User: The target is a DUF1905 domain-containing protein from an Acidimicrobiia bacterium, possibly just one domain of it, and the binder is a nanobody.

Target: MTDRDGGAGYSFSGRLFQTETEAAWVFVGLPAEAADEIAEATTPGRGFGSIRVTARIGSTEWQTSLFPSREFGTYLLPIKRAVRERERIDTGESADVWICLIEQ

Starting nanobody: EVQLVESGGGLVQPGGSLRLSCTASGMISGFLAMGWYRQAPGNQRELAATIDFDGDTDYADSVKGRFTISRDKNTVYLQMNSLKPEDTAVYYCHLEILLRLLNDGEYWGQGTQVTVSS

Structure prediction before any mutation:
């Protein structure tokens, strides 16, 4: 159903967390249902690939990548500083996120 | 195993230029960002410049307009123009990756000395 009209997305609420590395990347993890749908919609064994998505939080929509993470058991969505500043959100807060796969 | 190979440092007069390079060897998956952090004696290490998986760049305010980072496959370059004595530091190549089957990882080069002195 995600590609009937050029794609439908998946909405979820997630908590922003920061990596402990020097770069201190900020991510939100997909809930299991969204991760399962992403996994089913992508071709297994496509190499190291991140998965390209359109993401939206509040009024900000941007294109980015999902990254699989063994530690978190799901895909991670990076939330860059520009998005966090525009939407006035930060580490430890929750955000309502919409994502949609971009044609791969 | 990932190794970072750095080059390009040296001694230069104020107003001069240097170009640093850093090549990541080994298996890389989940590339997030690569760039340089710098540390002057007695100071904490600070960001100088990074370039990420989308090609977006980030610079410390103190180097904006003077430093330019770029990436070609697994090599990044830092063009440093209009160098000032306060740019004197050891510049450490930094790579951040997120592997499909592994945790977040960061890797550091051995450091390249840049000295700006009249």
């Amino acid at each position: 159903m995600t590609d009937r009209d050029g794609g439908a997305g998946y909405s979820f609420s997630g908590r922003l967390f920061q990596t402990e590395t020097e770069a201190a990347w900020v991510f939100v993890g997909l809930p299991a249902e969204a991760a399962d749908e992403i996994a089913e919609a992508t071709t297994p064994g496509r190499g190291f690939g991140s998965i390209r998505v359109t993401a939206r939080i509040g009024s900000t929509e941007w294109q980015t990548s999902l990254f699989p993470s063994r530690e978190f058991g799901t895909y991670l969505l990076p939330i860059k500083r520009a998005v966090r500043e525009r939407e006035r959100i930060d580490t430890g807060e929750s955000a309502d996120v919409w994502i949609c796969l971009i044609e791969q | 195993e990932v190794q970072l190979v750095e080059s390009g440092g040296g001694l230069v007069q104020p107003g001069g230029s240097l170009r640093l390079s850093c090549t990541a060897s080994g298996m890389i998956s989940g590339f997030l960002a690569m760039g340089w952090y710098r540390q002057a004696p007695g100071n904490q290490r600070e960001l100088a410049a990074t370039i990420d998986f989308d090609g977006d760049t980030d610079y410390a305010d103190s180097v904006k307009g003077r430093f330019t980072i770029s990436r070609d496959k697994n090599t990044v370059y830092l063009q440093m123009n209009s160098l000032k004595p306060e740019d004197t530091a050891v510049y450490y190549c930094h790579l951040e990756i997120l592997l499909r089957l592994l945790n977040d990882g960061e890797y550091w080069g051995q450091g390249t000395q840049v000295t700006v002195s009249s």

What is the site like?

Model: The target's strands present Phe27, Arg52, Phe67 and Leu76. Its loops add Thr19 through Ala23, Trp25, Glu71, Phe72 and Lys80, and a helix supplies Arg81. Numbering is sequential along each chain, including the nanobody. All structures and outcomes here are model predictions, untested by experiment.

User: What does S29M/L32Y in the nanobody's CDR1 do?

Model: It gives a large predicted loss, with no reliable pose. Ser29 only grazes target Phe48, whereas Leu32 sits against target Trp25, Phe27 and Phe67. Tyrosine may crowd that aromatic patch, but either mutation could be responsible.

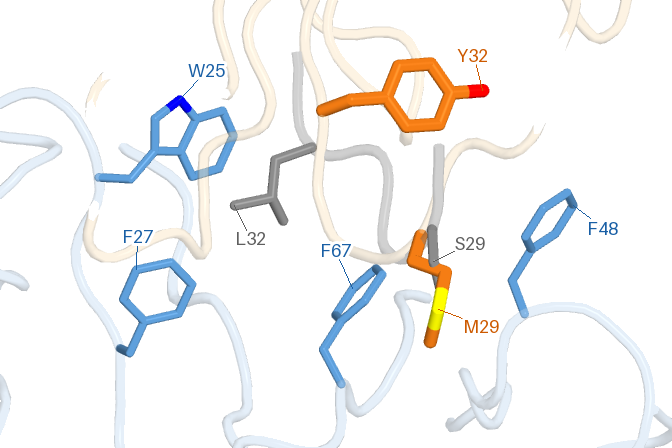
S29M/L32Y near target Trp25, Phe27, Phe48 and Phe67, with old side chains gray, new ones orange and target residues blue. In every panel, a dashed line is a polar contact in that particular model; the text goes by what most predictions agree on, which may be fewer bonds.

User: And D52V in CDR2?

Model: Also a large predicted loss. Asp52 touches target Trp25 and forms a salt bridge with Lys80. Valine cannot pair with that charge, which may be why no convincing pose emerges.

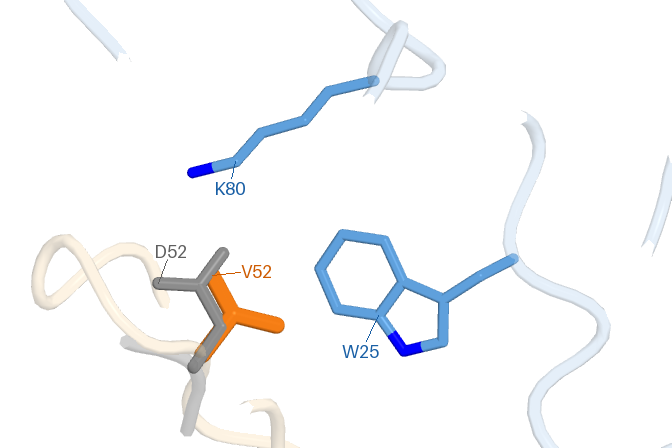
D52V laid onto the earlier pose, beside target Trp25 and Lys80.

User: How about D58W, further along CDR2?

Model: That is a predicted loss. Asp58 pairs with target Arg81, while tryptophan finds no lasting contact, so bulk seems a poor substitute for charge.

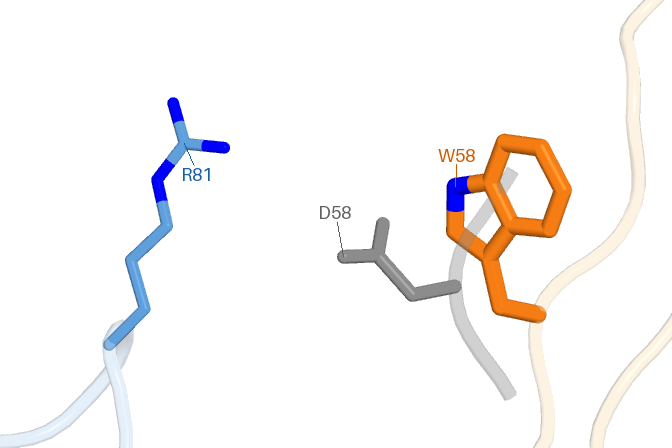
D58W beside target Arg81.

User: What about G30Y/F53E, spanning CDR1 and CDR2?

Model: The predicted loss is large, and the pose becomes uncertain. Gly30 brushes target Phe48 and Phe67, while Phe53 nestles among target Trp25, Ser65, Phe67, Pro78 and Lys80. Burying a carboxylate there could be costly, though the added tyrosine may also interfere.

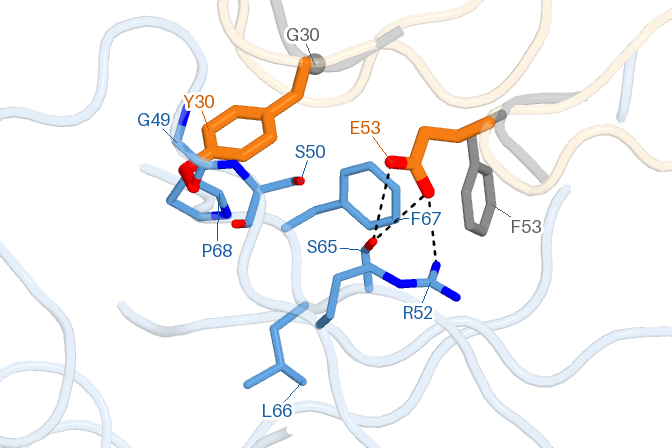
G30Y/F53E near target Arg52, Ser65 and Phe67.

User: How does E96N in CDR3 fare?

Model: It brings a predicted gain and becomes the current lead. Glu96 hydrogen-bonds to target Thr21; Asn96 bonds to the target's Ala23 backbone instead, still touching Trp25. A shorter, neutral amide may suit this acidic loop better. Binder Leu102 also gains contacts with target Phe17, Thr19 and Glu71, although framework Tyr37 leaves target Glu22.

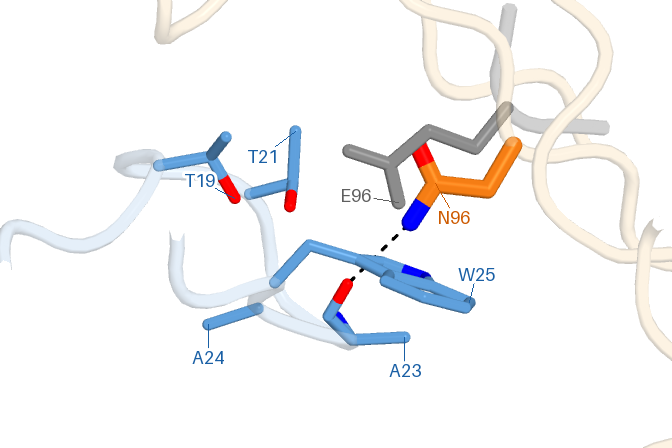
E96N beside target Thr21, Ala23 and Trp25.

User: What happens with F53L/R100L, in CDR2 and CDR3?

Model: A large predicted loss against the current lead. Leu53 keeps only target Phe67 from the ring's contacts, and position 100 skims target Glu71 with either side chain. Binder Leu98 also loses target Leu76. Reduced packing at 53 is a plausible cause, though this mutant cannot isolate it.

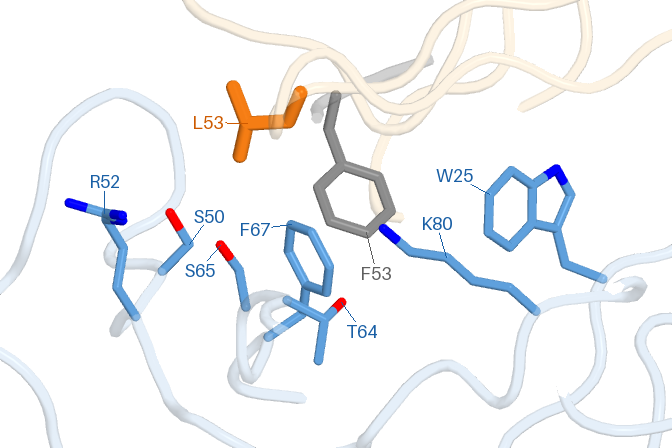
F53L near target Trp25, Ser65, Phe67 and Lys80.

User: And L98F in CDR3?

Model: This mutant shows a predicted loss. Both side chains touch target Phe27, Phe67 and Leu76, so the contacts do not explain it.

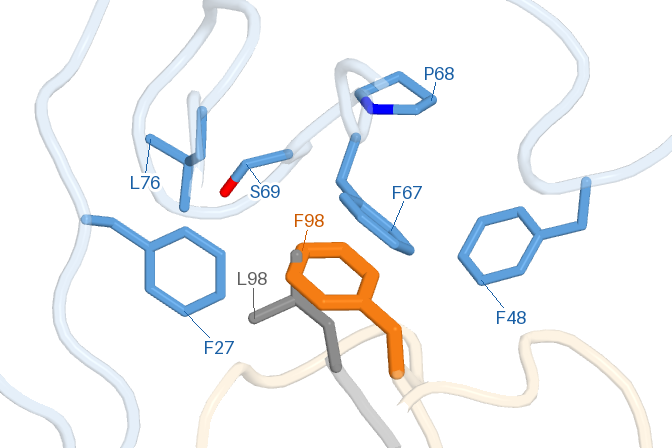
L98F among target Phe27, Phe67 and Leu76.

User: What does F53R do?

Model: It causes a large predicted loss. Arginine touches target Phe48 and Phe67 but gives up Trp25, Ser65, Pro78 and Lys80. Its positive charge probably sits badly near target Arg52 and Lys80. Binder Leu102 also loses its recent contacts.

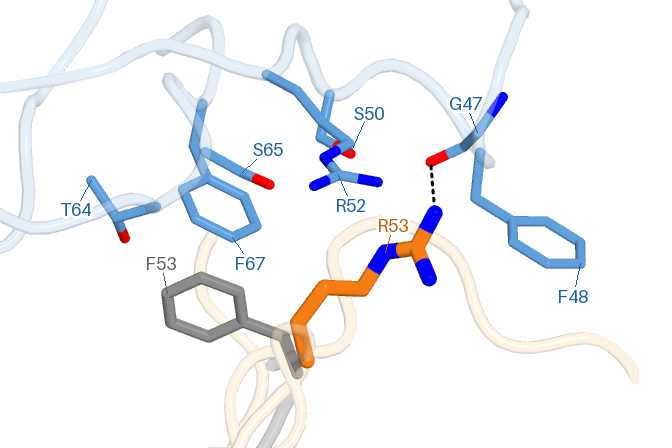
F53R near target Phe48, Arg52 and Phe67.

User: How about F31M/L98G, in CDR1 and CDR3?

Model: Together they give a predicted loss. Phe31 rests on target Phe48, whereas methionine only grazes Phe67. Gly98 has no side chain to cover the target's hydrophobic patch. Either change could cost packing.

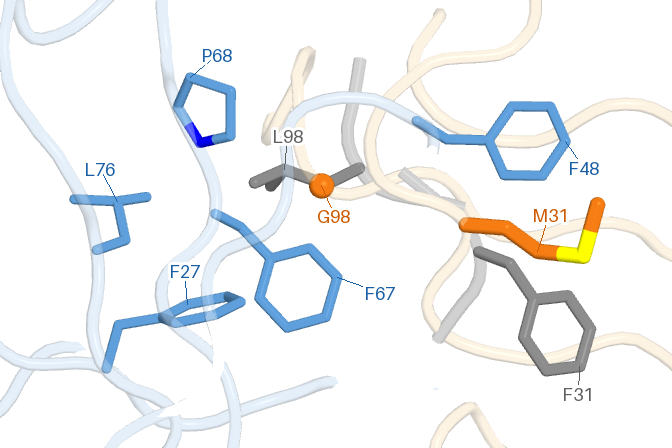
F31M/L98G near target Phe27, Phe48, Phe67 and Leu76.

User: And L102V in CDR3?

Model: A predicted gain, so it joins E96N in the current lead. Valine no longer reaches target Phe17 but keeps Thr19, Phe72 and the backbone hydrogen bond to Glu71. No new contact explains the gain; the compact side chain may simply fit more easily.

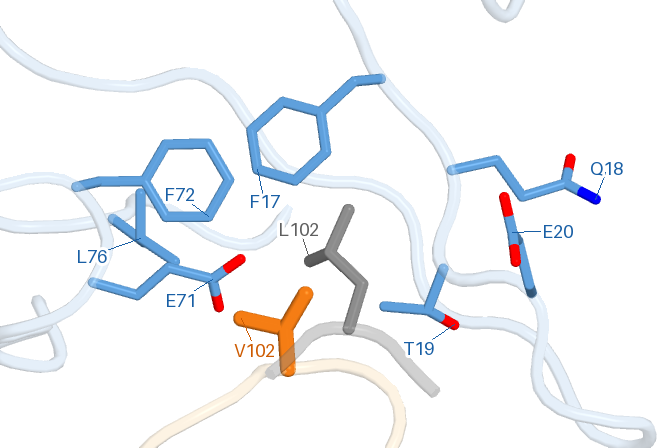
L102V near target Phe17, Thr19, Glu71 and Phe72.

User: What comes of F53M?

Model: The result is a predicted loss. Methionine retains target Trp25, Phe67 and Pro78 but loses Thr64, Ser65 and Lys80. A flexible chain seems to fill this space less well than a flat ring.

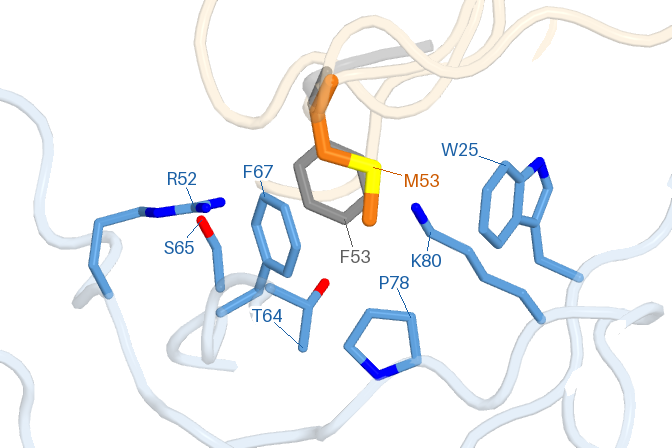
F53M among target Trp25, Ser65, Phe67 and Pro78.

User: And V102M?

Model: It registers a predicted loss. Methionine drops valine's packing on target Thr19 and Phe72 and hardly reaches Glu71, while binder Asn103 loses target Glu20. The longer chain may unseat this stretch of CDR3.

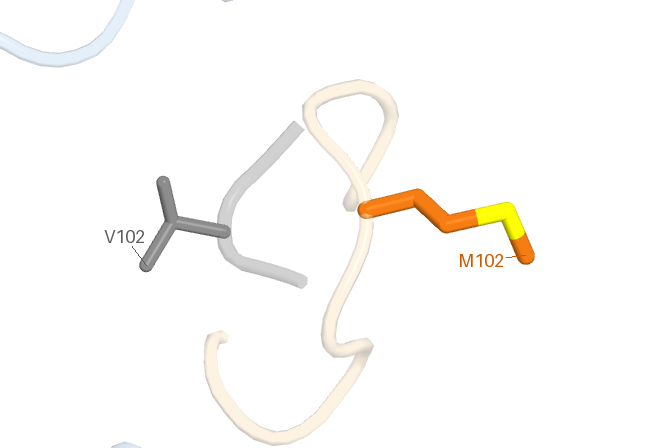
V102M with the old binder laid onto the new pose, and no target residue close enough to draw.

User: How does E106S in CDR3 do?

Model: It produces a large predicted loss. Glu106 lies against target Thr21 and Glu22 and hydrogen-bonds to the Glu22 and Ala23 backbone. Serine, probably too short, holds none of this. The pose shifts, breaking salt bridges from binder Arg45 to target Glu22 and binder Asp58 to target Arg81.

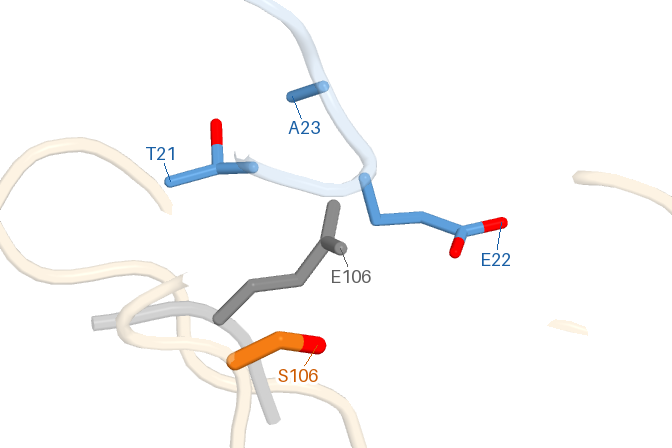
E106S beside target Thr21, Glu22 and Ala23.

User: What about H94S, at the start of CDR3?

Model: Here the predicted loss is large too. His94 rests against target Ala23, and serine makes no stable contact. Binder Asn96 also loses its bond to that alanine's backbone, suggesting that histidine helps position the target loop.

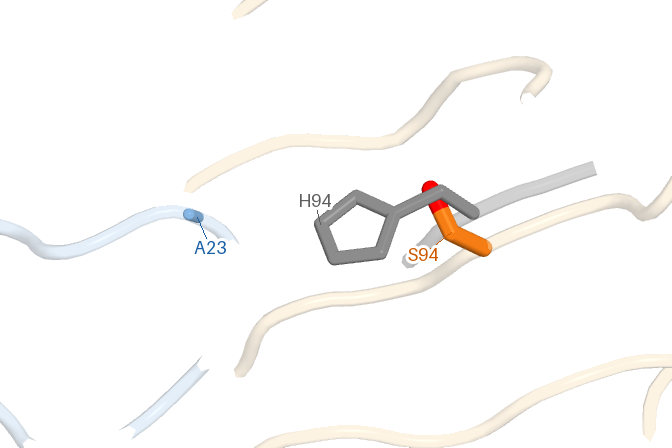
H94S beside target Ala23.

User: And D56N in CDR2?

Model: A large predicted loss follows, with no dependable pose. Asp56 forms a salt bridge with target Lys80. Asparagine is similar in size but neutral, which points to the charge as the important feature.

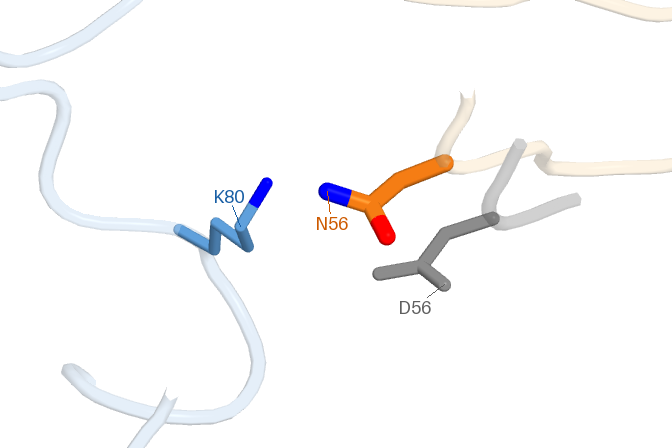
D56N beside target Lys80.

User: What does N103D in CDR3 do?

Model: It gives a predicted loss. Asn103 touches target Glu20 and hydrogen-bonds to its backbone, while aspartate keeps no consistent contact. It lacks the amide's hydrogen-bond donor and may be repelled by the glutamate.

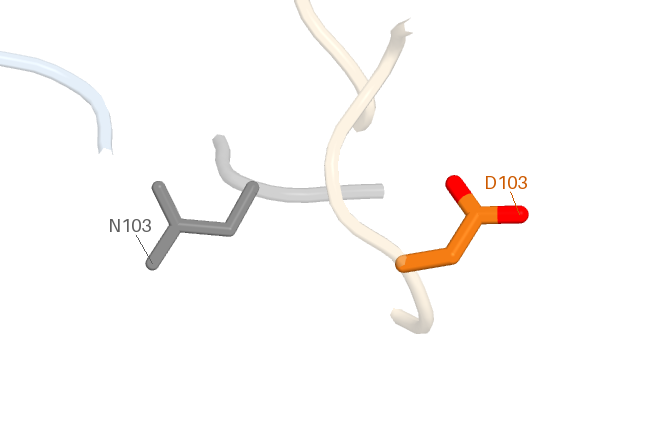
N103D with the old binder laid onto the new pose, and no target residue close enough to draw.

User: How about D58H?

Model: The predicted loss is large. Like tryptophan, histidine gives up the salt bridge to target Arg81 without replacing it. CDR3 suffers too: Val102 loses target Thr19 and Phe72, and binder Glu106 comes near the like charge of target Glu22.

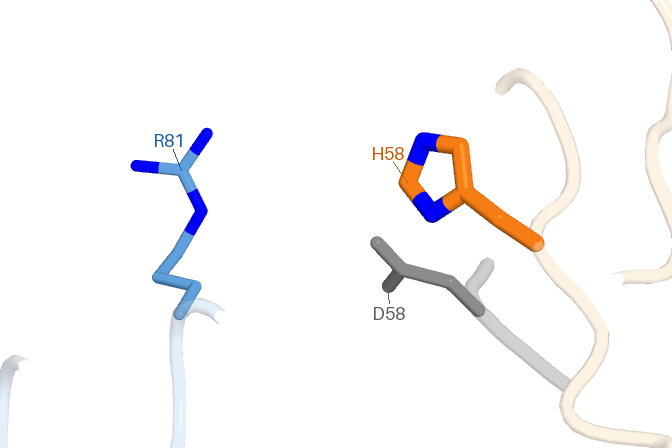
D58H beside target Arg81.

User: And F53Y/L101K, in CDR2 and CDR3?

Model: The pair gives a predicted gain and is carried forward. Tyr53 preserves the ring's packing and adds a hydrogen bond to target Thr64. Lys101 touches target Glu71 as leucine does, offering a complementary charge, though no salt bridge appears. Either mutation or both may contribute.

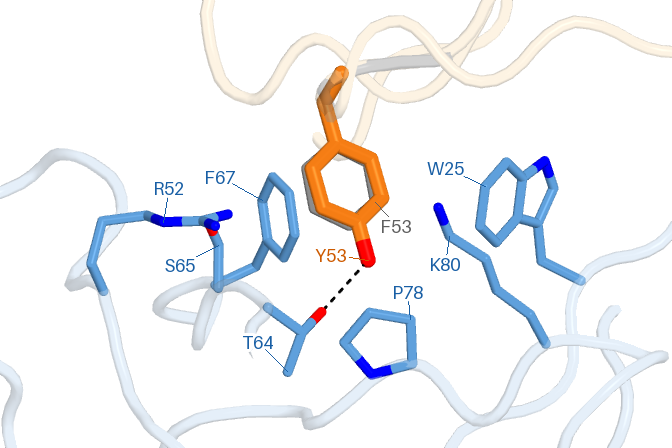
F53Y among target Trp25, Thr64, Phe67 and Lys80.

User: Which design is best overall?

Model: The one carrying F53Y/E96N/L101K/L102V, a large predicted gain over the start, with a confidently modelled interface.

Final nanobody: EVQLVESGGGLVQPGGSLRLSCTASGMISGFLAMGWYRQAPGNQRELAATIDYDGDTDYADSVKGRFTISRDKNTVYLQMNSLKPEDTAVYYCHLNILLRKVNDGEYWGQGTQVTVSS

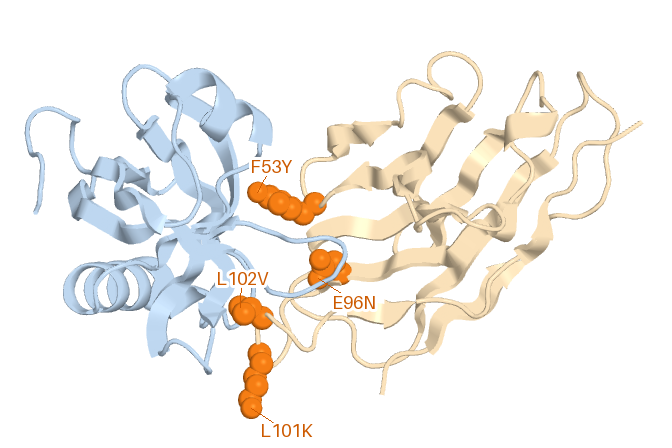
The final complex, target pale blue and binder pale orange, with side chains that differ from the start as orange spheres.

User: So what does this target want from a binder?

Model: The predictions favor an aromatic ring at binder position 53, against target Trp25, Phe67 and Pro78, with leucines at 32 and 98 covering the neighboring hydrophobic patch. Around the ring they favor aspartates: 52, 54 and 56 for target Lys80, 54 also for Arg52, and 58 for Arg81, although 54 itself is never varied.

Along the target's acidic loop, they favor His94 for packing, and Asn96, Asn103 and Glu106 for backbone hydrogen bonds, with framework Arg45 pairing with target Glu22. Compact Val102 suits target Thr19 and Phe72.

They argue against removing the charge at 52, 56 or 58, replacing the ring at 53 with a charged or aliphatic chain, enlarging 98 or 102, shrinking 94 or 106, and placing an acid at 96 or 103.